The target is a peptidase A2 domain-containing protein from the nematode Oesophagostomum dentatum, possibly a single domain of the full protein. Its site is a surface made mostly of β-strands, with an exposed strand edge beside aromatic and charged side chains.

Target sequence: MTATALAFSMESMDYEPVTVFFDTGAQKSFINSERNASLQLPTARNTSFTVRGFGGRIEKFTSSEVSLTLKNLTSGKEIKGVAIQTKSPLTSAMSTAKLSFADKKFIRKQKIRVAQPTFEDRLITPDIVVGQDLIDSFLLRDQPCITLPSRLALTPTAFGFAISGRSLI

Starting 75-residue minibinder: GKVARFRFRLRGFRVTADVRFDGNNTTFDVEVEPADPGASVSEDEDLAAIDAVADFIESYRNEIHSRAARLIARQ

Structure prediction before any mutation:
Amino acid sequence: MTATALAFSMESMDYEPVTVFFDTGAQKSFINSERNASLQLPTARNTSFTVRGFGGRIEKFTSSEVSLTLKNLTSGKEIKGVAIQTKSPLTSAMSTAKLSFADKKFIRKQKIRVAQPTFEDRLITPDIVVGQDLIDSFLLRDQPCITLPSRLALTPTAFGFAISGRSLI
Amino acid sequence: GKVARFRFRLRGFRVTADVRFDGNNTTFDVEVEPADPGASVSEDEDLAAIDAVADFIESYRNEIHSRAARLIARQ
Repeated sequence: MTATALAFSMESMDYEPVTVFFDTGAQKSFINSERNASLQLPTARNTSFTVRGFGGRIEKFTSSEVSLTLKNLTSGKEIKGVAIQTKSPLTSAMSTAKLSFADKKFIRKQKIRVAQPTFEDRLITPDIVVGQDLIDSFLLRDQPCITLPSRLALTPTAFGFAISGRSLI
Repeated sequence: GKVARFRFRLRGFRVTADVRFDGNNTTFDVEVEPADPGASVSEDEDLAAIDAVADFIESYRNEIHSRAARLIARQ
């Protein structure tokens, strides 16, 4: 289940599109470290890890806690000050759900605000993974899911309806 | 400086993590050892242990940070 949102960039002083992956199996939420660098997000804390393993191997990692402002593509509603940690790598590329012709017609006829800029399936690499720590900040539990003609579900989120293979009730 | 030390086991390894604070920076100095000093560990298992330890600390970072800050405040 993915959604497109706008993230405020301190680099450009404007909003830029980002891809959000909702992962109910994840305990923690993360933003991709490379994407954080391009957005120049305000940093609250920096963390460095030096991990020494067997045989004198040393691996170094960095992570930061940053502040992220997200905006809905169509309504312009903002969620300010989201505290999130950086991570690299975040996840591999994934395909968005393929909508049937009937699905696209239904969405247009019902004037449903889908949280993506196009109805065509795409290969994407998420910028943000939302886990259990933040999921309640973004899911709109007071709105029903919508079942598409293909039986895909539309799940209401702060960014619009996200397409999934099952309904979150 | 002031240091908080944690010891735990993960995937059959002993982990020692030293946590330091310096302004907005937090440093984790981590050592990963076999749980049994005589145990043989493959290179793949060692690398996987390092990755698993890093993921664990990152996932529980806020809890570890809070516990470390309390321990240091008592020093």

The binder's third strand paired with the target's edge from Asn46 to Arg52, while its helix lay across target Phe30, Phe49, Val51 and Phe61. All structures and effects described here came from computation, with no experimental measurement. Each step was compared with the parent sequence, the best design up to that point.

The first step combined N24V and A54L, and was predicted to be strongly deleterious. Binder Asn24, in a loop, had made a backbone hydrogen bond with target Asn46, and helix residue Ala54 had rested on target Phe61. The variant could not be placed reliably. Leucine may have crowded the helix against the target, though either swap could have been responsible.

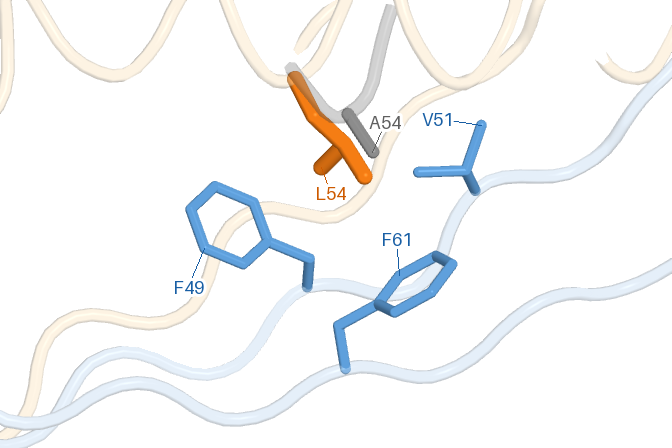
A54L beside target Phe49, Val51 and Phe61, with the old side chain gray, the new one orange and target residues blue. Throughout, dashed lines are the polar contacts of just the one model drawn; the text follows the consensus of the predictions, so the two can differ.

With N24T, A39Q and I57L, computed binding went down. Binder Ala39 had only grazed target Phe54, whereas Ile57 had leaned on target Phe49. Again no dependable pose emerged. Both replacements for Asn24 were β-branched, which might strain a loop, but neither was tested alone.

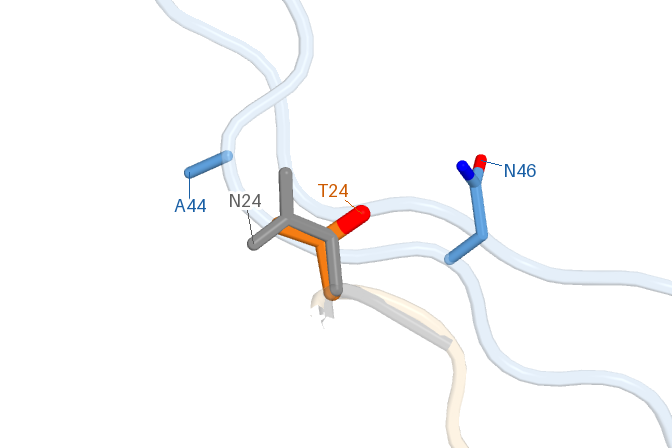
N24T near target Ala44 and Asn46.

T26D with P34M gave a predicted loss. Binder Thr26 had paired through its backbone with target Asn46 and Ser48, and Pro34 had contacted target Phe54. The new binding geometry was uncertain; aspartate is a poor strand former and may have loosened the pairing.

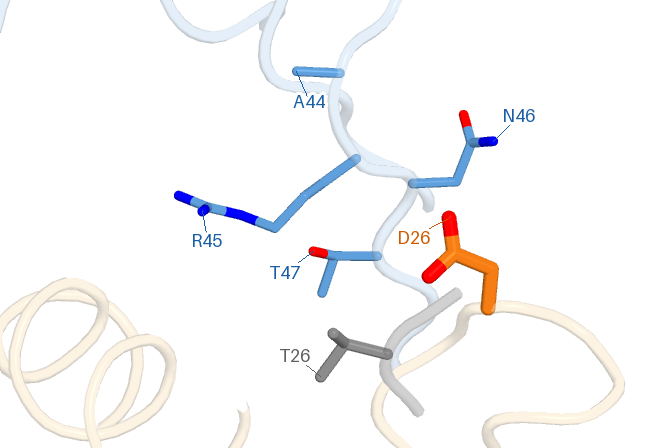
T26D laid onto the earlier pose, near target Ala44, Arg45, Asn46 and Thr47.

E43Q and S59A were predicted to be neutral. However, the binder adopted a different pose. Its Glu43 had formed a salt bridge with target Arg57, whereas Gln43 met target Arg113, Val114, Gln116, Pro117 and Phe119. Ala59 lost serine's faint contact with target Lys28. A similar score can thus conceal a different interface, and the starting design remained the parent.

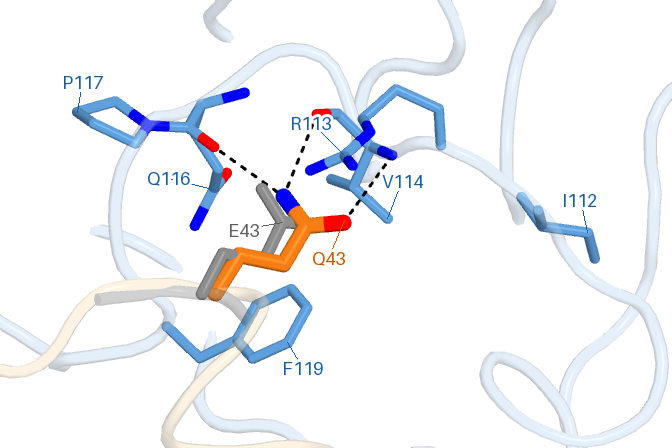
E43Q with the old binder laid onto the new pose, near target Ile112, Arg113, Val114, Gln116, Pro117 and Phe119.

D46M and E58L produced a large predicted gain. In the binder's helix, Met46 kept aspartate's contacts with target Gly53 and Phe54 but gave up its hydrogen bond to the Phe54 backbone. Leu58 likewise surrendered a hydrogen bond to target Ser63, while staying against Phe30 and reaching Phe49. Burying a carboxylate costs favorable contact with water, so nonpolar side chains probably suited these aromatic surroundings better. Both swaps entered the parent sequence, their separate contributions unknown.

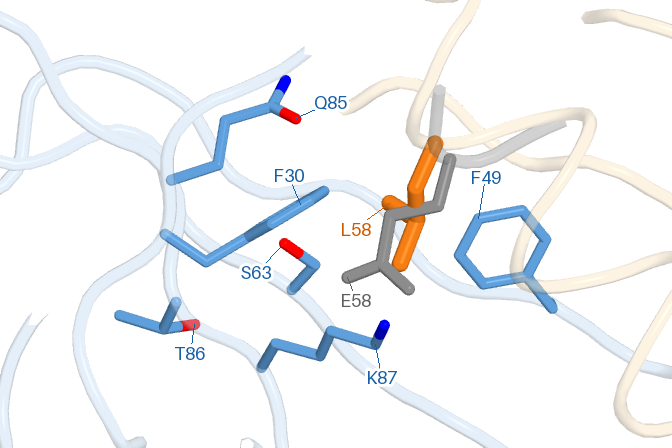
E58L among target Phe30, Phe49, Ser63, Gln85, Thr86 and Lys87.

After F28M and D55Y, the modelled interaction got stronger. Binder Met28 preserved the strand pairing and the contact with target Phe49, but no longer touched Thr47. Tyr55 exchanged a salt bridge with target Lys87 for packing against Phe30. Elsewhere, binder Ala54 reached target Phe49 and binder Glu31 formed a salt bridge with target Arg52. Flexible methionine may have let the surfaces settle together. Both swaps were carried forward.

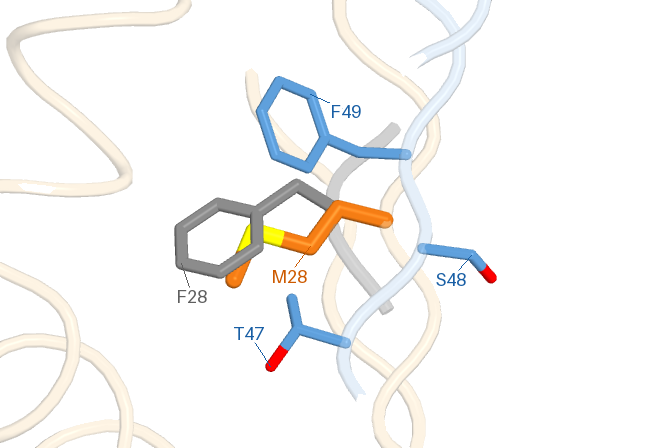
F28M beside target Thr47, Ser48 and Phe49.

N24D, L47A and S59N left computed binding about level. Binder Asp24 retained the backbone bond to target Asn46, Ala47 still touched target Arg57, and Asn59 sat more closely against target Lys28. The salt bridge from binder Glu31 disappeared. Small gains and losses may have cancelled, and the parent sequence stood.

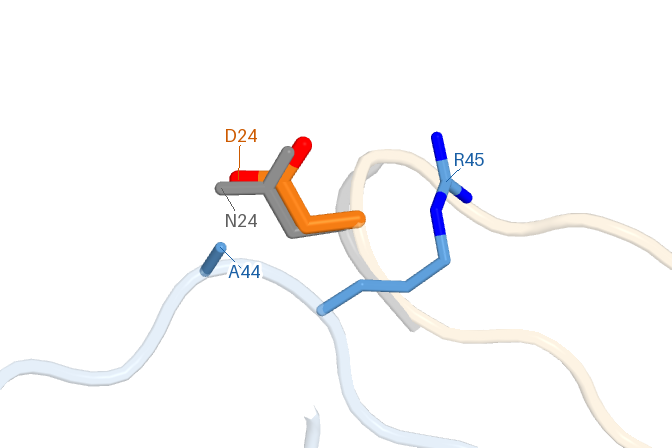
N24D near target Ala44 and Arg45.

N25L with Y60N was also predicted to be neutral, and was not adopted. Binder Leu25 replaced a hydrogen bond to target Asn46 with simple packing, while Asn60 lost tyrosine's hydrogen bond to target Gln27. Neither bond appeared essential.

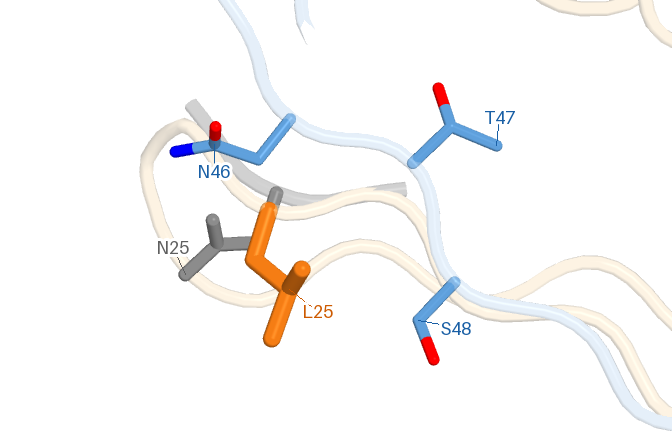
N25L beside target Asn46, Thr47 and Ser48.

T27S, M28H and L58Y sent computed binding sharply down, and the swaps were discarded. Binder Thr27 had scarcely met target Ser48, but Met28 and Leu58 had both packed against target Phe49. No reliable pose was obtained. Placing polar rings at both positions plausibly disturbed this nonpolar cluster.

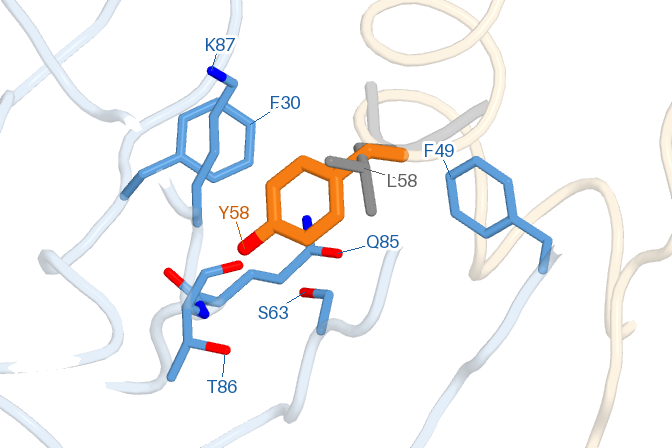
L58Y laid onto the earlier pose, among target Phe30, Phe49, Ser63, Gln85, Thr86 and Lys87.

The variant with D29N, A54E and L58F was far inferior by the score. Binder residue 29 remained marginal to the interface. Glu54 touched target Phe61 but lost Phe49, and Phe58 kept leucine's packing partners while losing its hydrogen bond to the backbone of target Gln85. As with A54L, position 54 may have lacked room for a larger side chain, here with the added cost of a charge beside an aromatic ring.

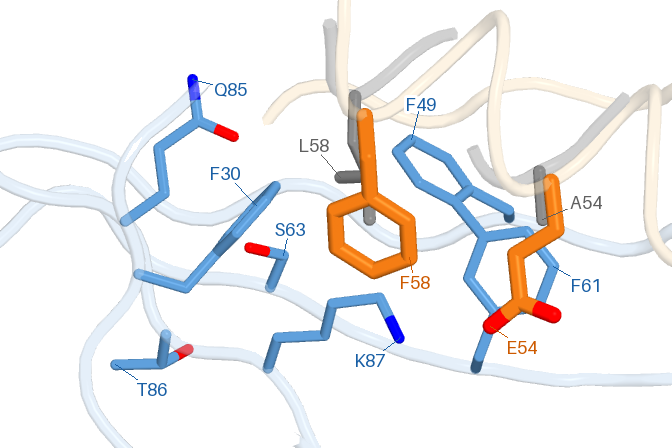
L58F and A54E among target Phe30, Phe49, Phe61, Ser63, Gln85, Thr86 and Lys87.

L47F and I50L weakened the modelled interaction. Binder Phe47 lay against target Arg57 as leucine had. Binder Ile50 had spanned target Val51, Gly53, Arg57, Glu59 and Phe61, but Leu50 retained only Val51 and Glu59. Isoleucine and leucine are the same size, so the position of the branch probably mattered.

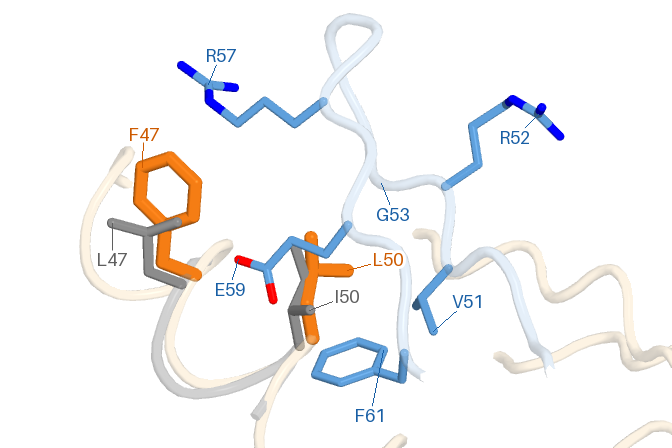
I50L and L47F near target Val51, Arg52, Gly53, Arg57, Glu59 and Phe61.

V30I and L58V caused a large predicted loss. Binder Ile30 kept valine's strand pairing and its contacts with target Phe49 and Val51. Val58 still met target Phe30 and Phe49, trading Lys87 for Ser63. Such similar contacts do not explain the drop, although valine's shorter reach and lower helix propensity could have contributed.

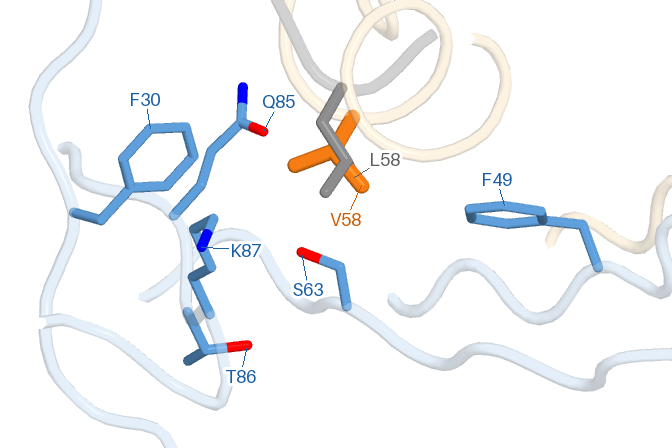
L58V among target Phe30, Phe49, Ser63, Gln85, Thr86 and Lys87.

Together, N24D, S59N and Y60N were predicted to be beneficial. Binder Asp24 kept its backbone bond, Asn59 packed against target Gln27 and Lys28, and Asn60 made no lasting contact. Binder Arg61 no longer sat near the like-charged target Arg45 and gained hydrogen bonds to Ser63, while binder Tyr55 reached target Lys87. Each swap had appeared earlier in a neutral step, so the benefit seemed to depend on the combination. All three joined the parent sequence.

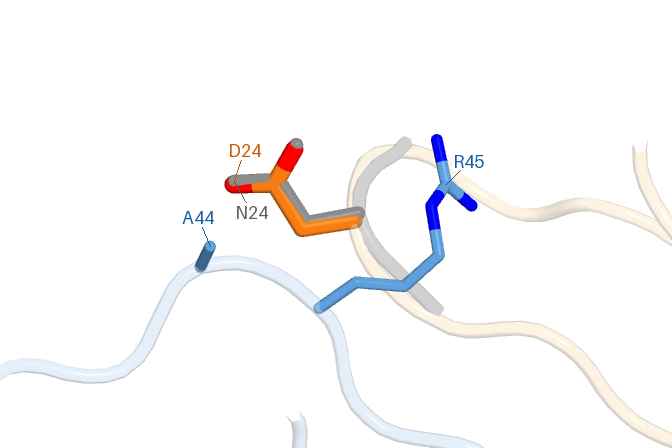
N24D beside target Ala44 and Arg45.

S40D and A69E made no appreciable difference by the score and were left behind. Neither binder position, one in a loop and one in the helix, engaged the target steadily before or after, which probably explains the tolerance.

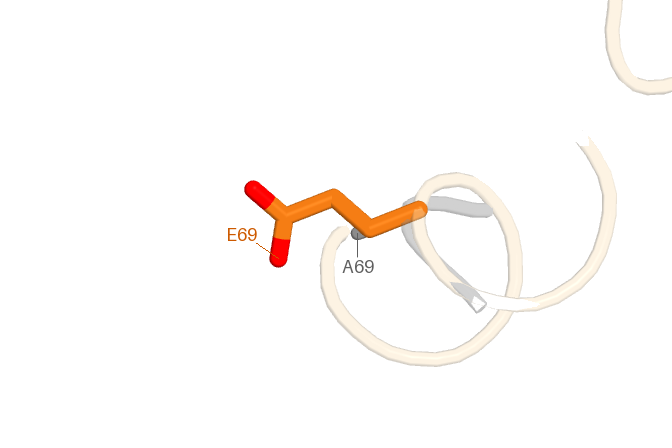
A69E, with no target residue close enough to be drawn.

V30T with N60S was predicted to be strongly deleterious. Binder Thr30 retained the backbone bonds to target Thr50 and Arg52 and still touched Val51, while residue 60 stayed out of contact. Binder Tyr55 lost target Phe30, and binder Arg61 lost its side-chain bond to target Ser63. Threonine resembles valine in shape, but its hydroxyl may have been costly in a nonpolar setting.

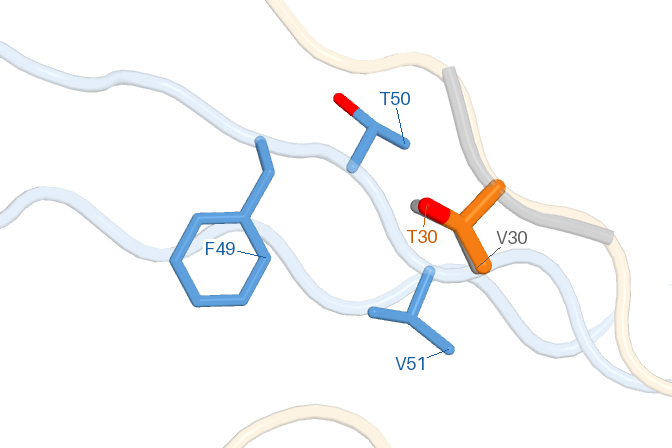
V30T beside target Phe49, Thr50 and Val51.

Under M28Y and E31Y, the modelled interaction became much weaker. Binder Tyr28 touched target Thr47 as well as Phe49, and Tyr31 lay against target Arg52 as glutamate had. However, binder Thr26, Ile50 and Ala54 lost target Thr47, Gly53 and Phe49, respectively. A rigid ring at 28 may have propped the surfaces apart, consistent with the earlier gain when phenylalanine was removed.

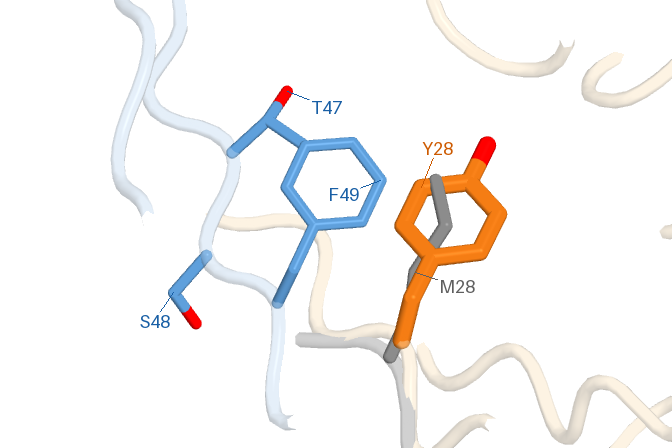
M28Y beside target Thr47, Ser48 and Phe49.

With Y55D and R61L, computed binding went up. Binder Asp55 gave up tyrosine's packing on target Phe30 and restored the original salt bridge to Lys87. Leu61 abandoned arginine's polar links to target Ser63, Glu65 and Gln85 and settled against Thr47. Those links may have repaid little of the cost of shielding arginine from water. Both swaps were kept. Since gains accompanied both the arrival and the removal of Tyr55, neither residue was clearly preferable there.

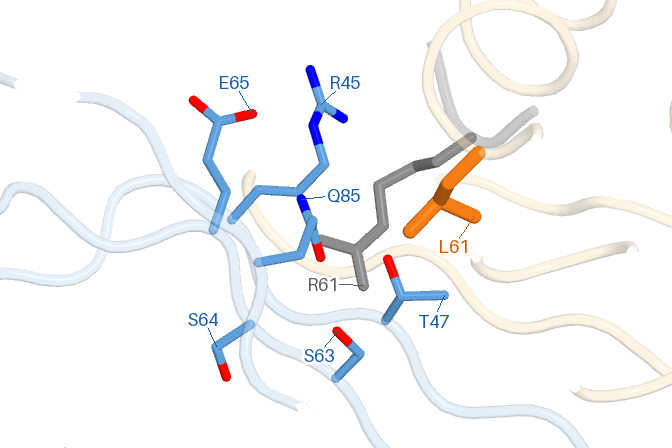
R61L near target Arg45, Thr47, Ser63, Ser64, Glu65 and Gln85.

This variant was the best overall, far superior to the start by the score, with a confidently predicted interface. It carried N24D, F28M, D46M, E58L, S59N, Y60N and R61L.

Final sequence: GKVARFRFRLRGFRVTADVRFDGDNTTMDVEVEPADPGASVSEDEMLAAIDAVADFILNNLNEIHSRAARLIARQ

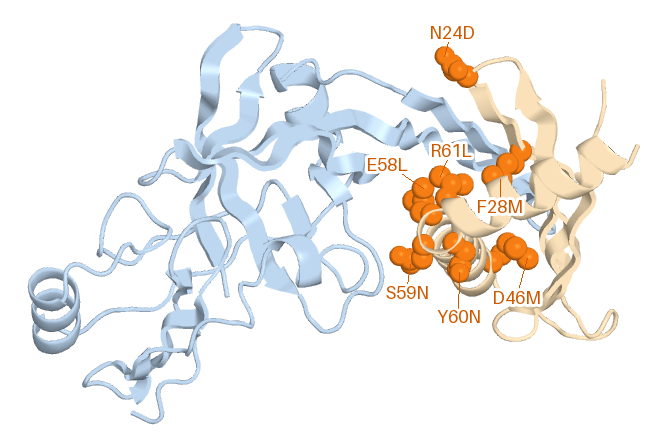
The final complex, with the target pale blue, the binder pale orange and side chains that differ from the start as orange spheres.

For this target, the predictions favor a binder strand, residues 24 to 32, whose backbone pairs with the target's edge from Asn46 to Phe54, next to a helix with a closely fitted nonpolar face. They favor binder Met28, Ala54, Ile57 and Leu58 around target Phe49, Val30 and Ile50 over target Val51, Met46 against target Gly53 and Phe54, and Leu61 on target Thr47. Acidic binder residues fit at the margins, with Asp29, Glu43 and Asp55 facing target Arg52, Arg57 and Lys87. Although the swaps were always tested in groups, the predictions argue against β-branching at binder position 24, aspartate at 26, rings at 28, enlargement at 54, and changing the shape or polarity of Val30, Ile50 or Leu58.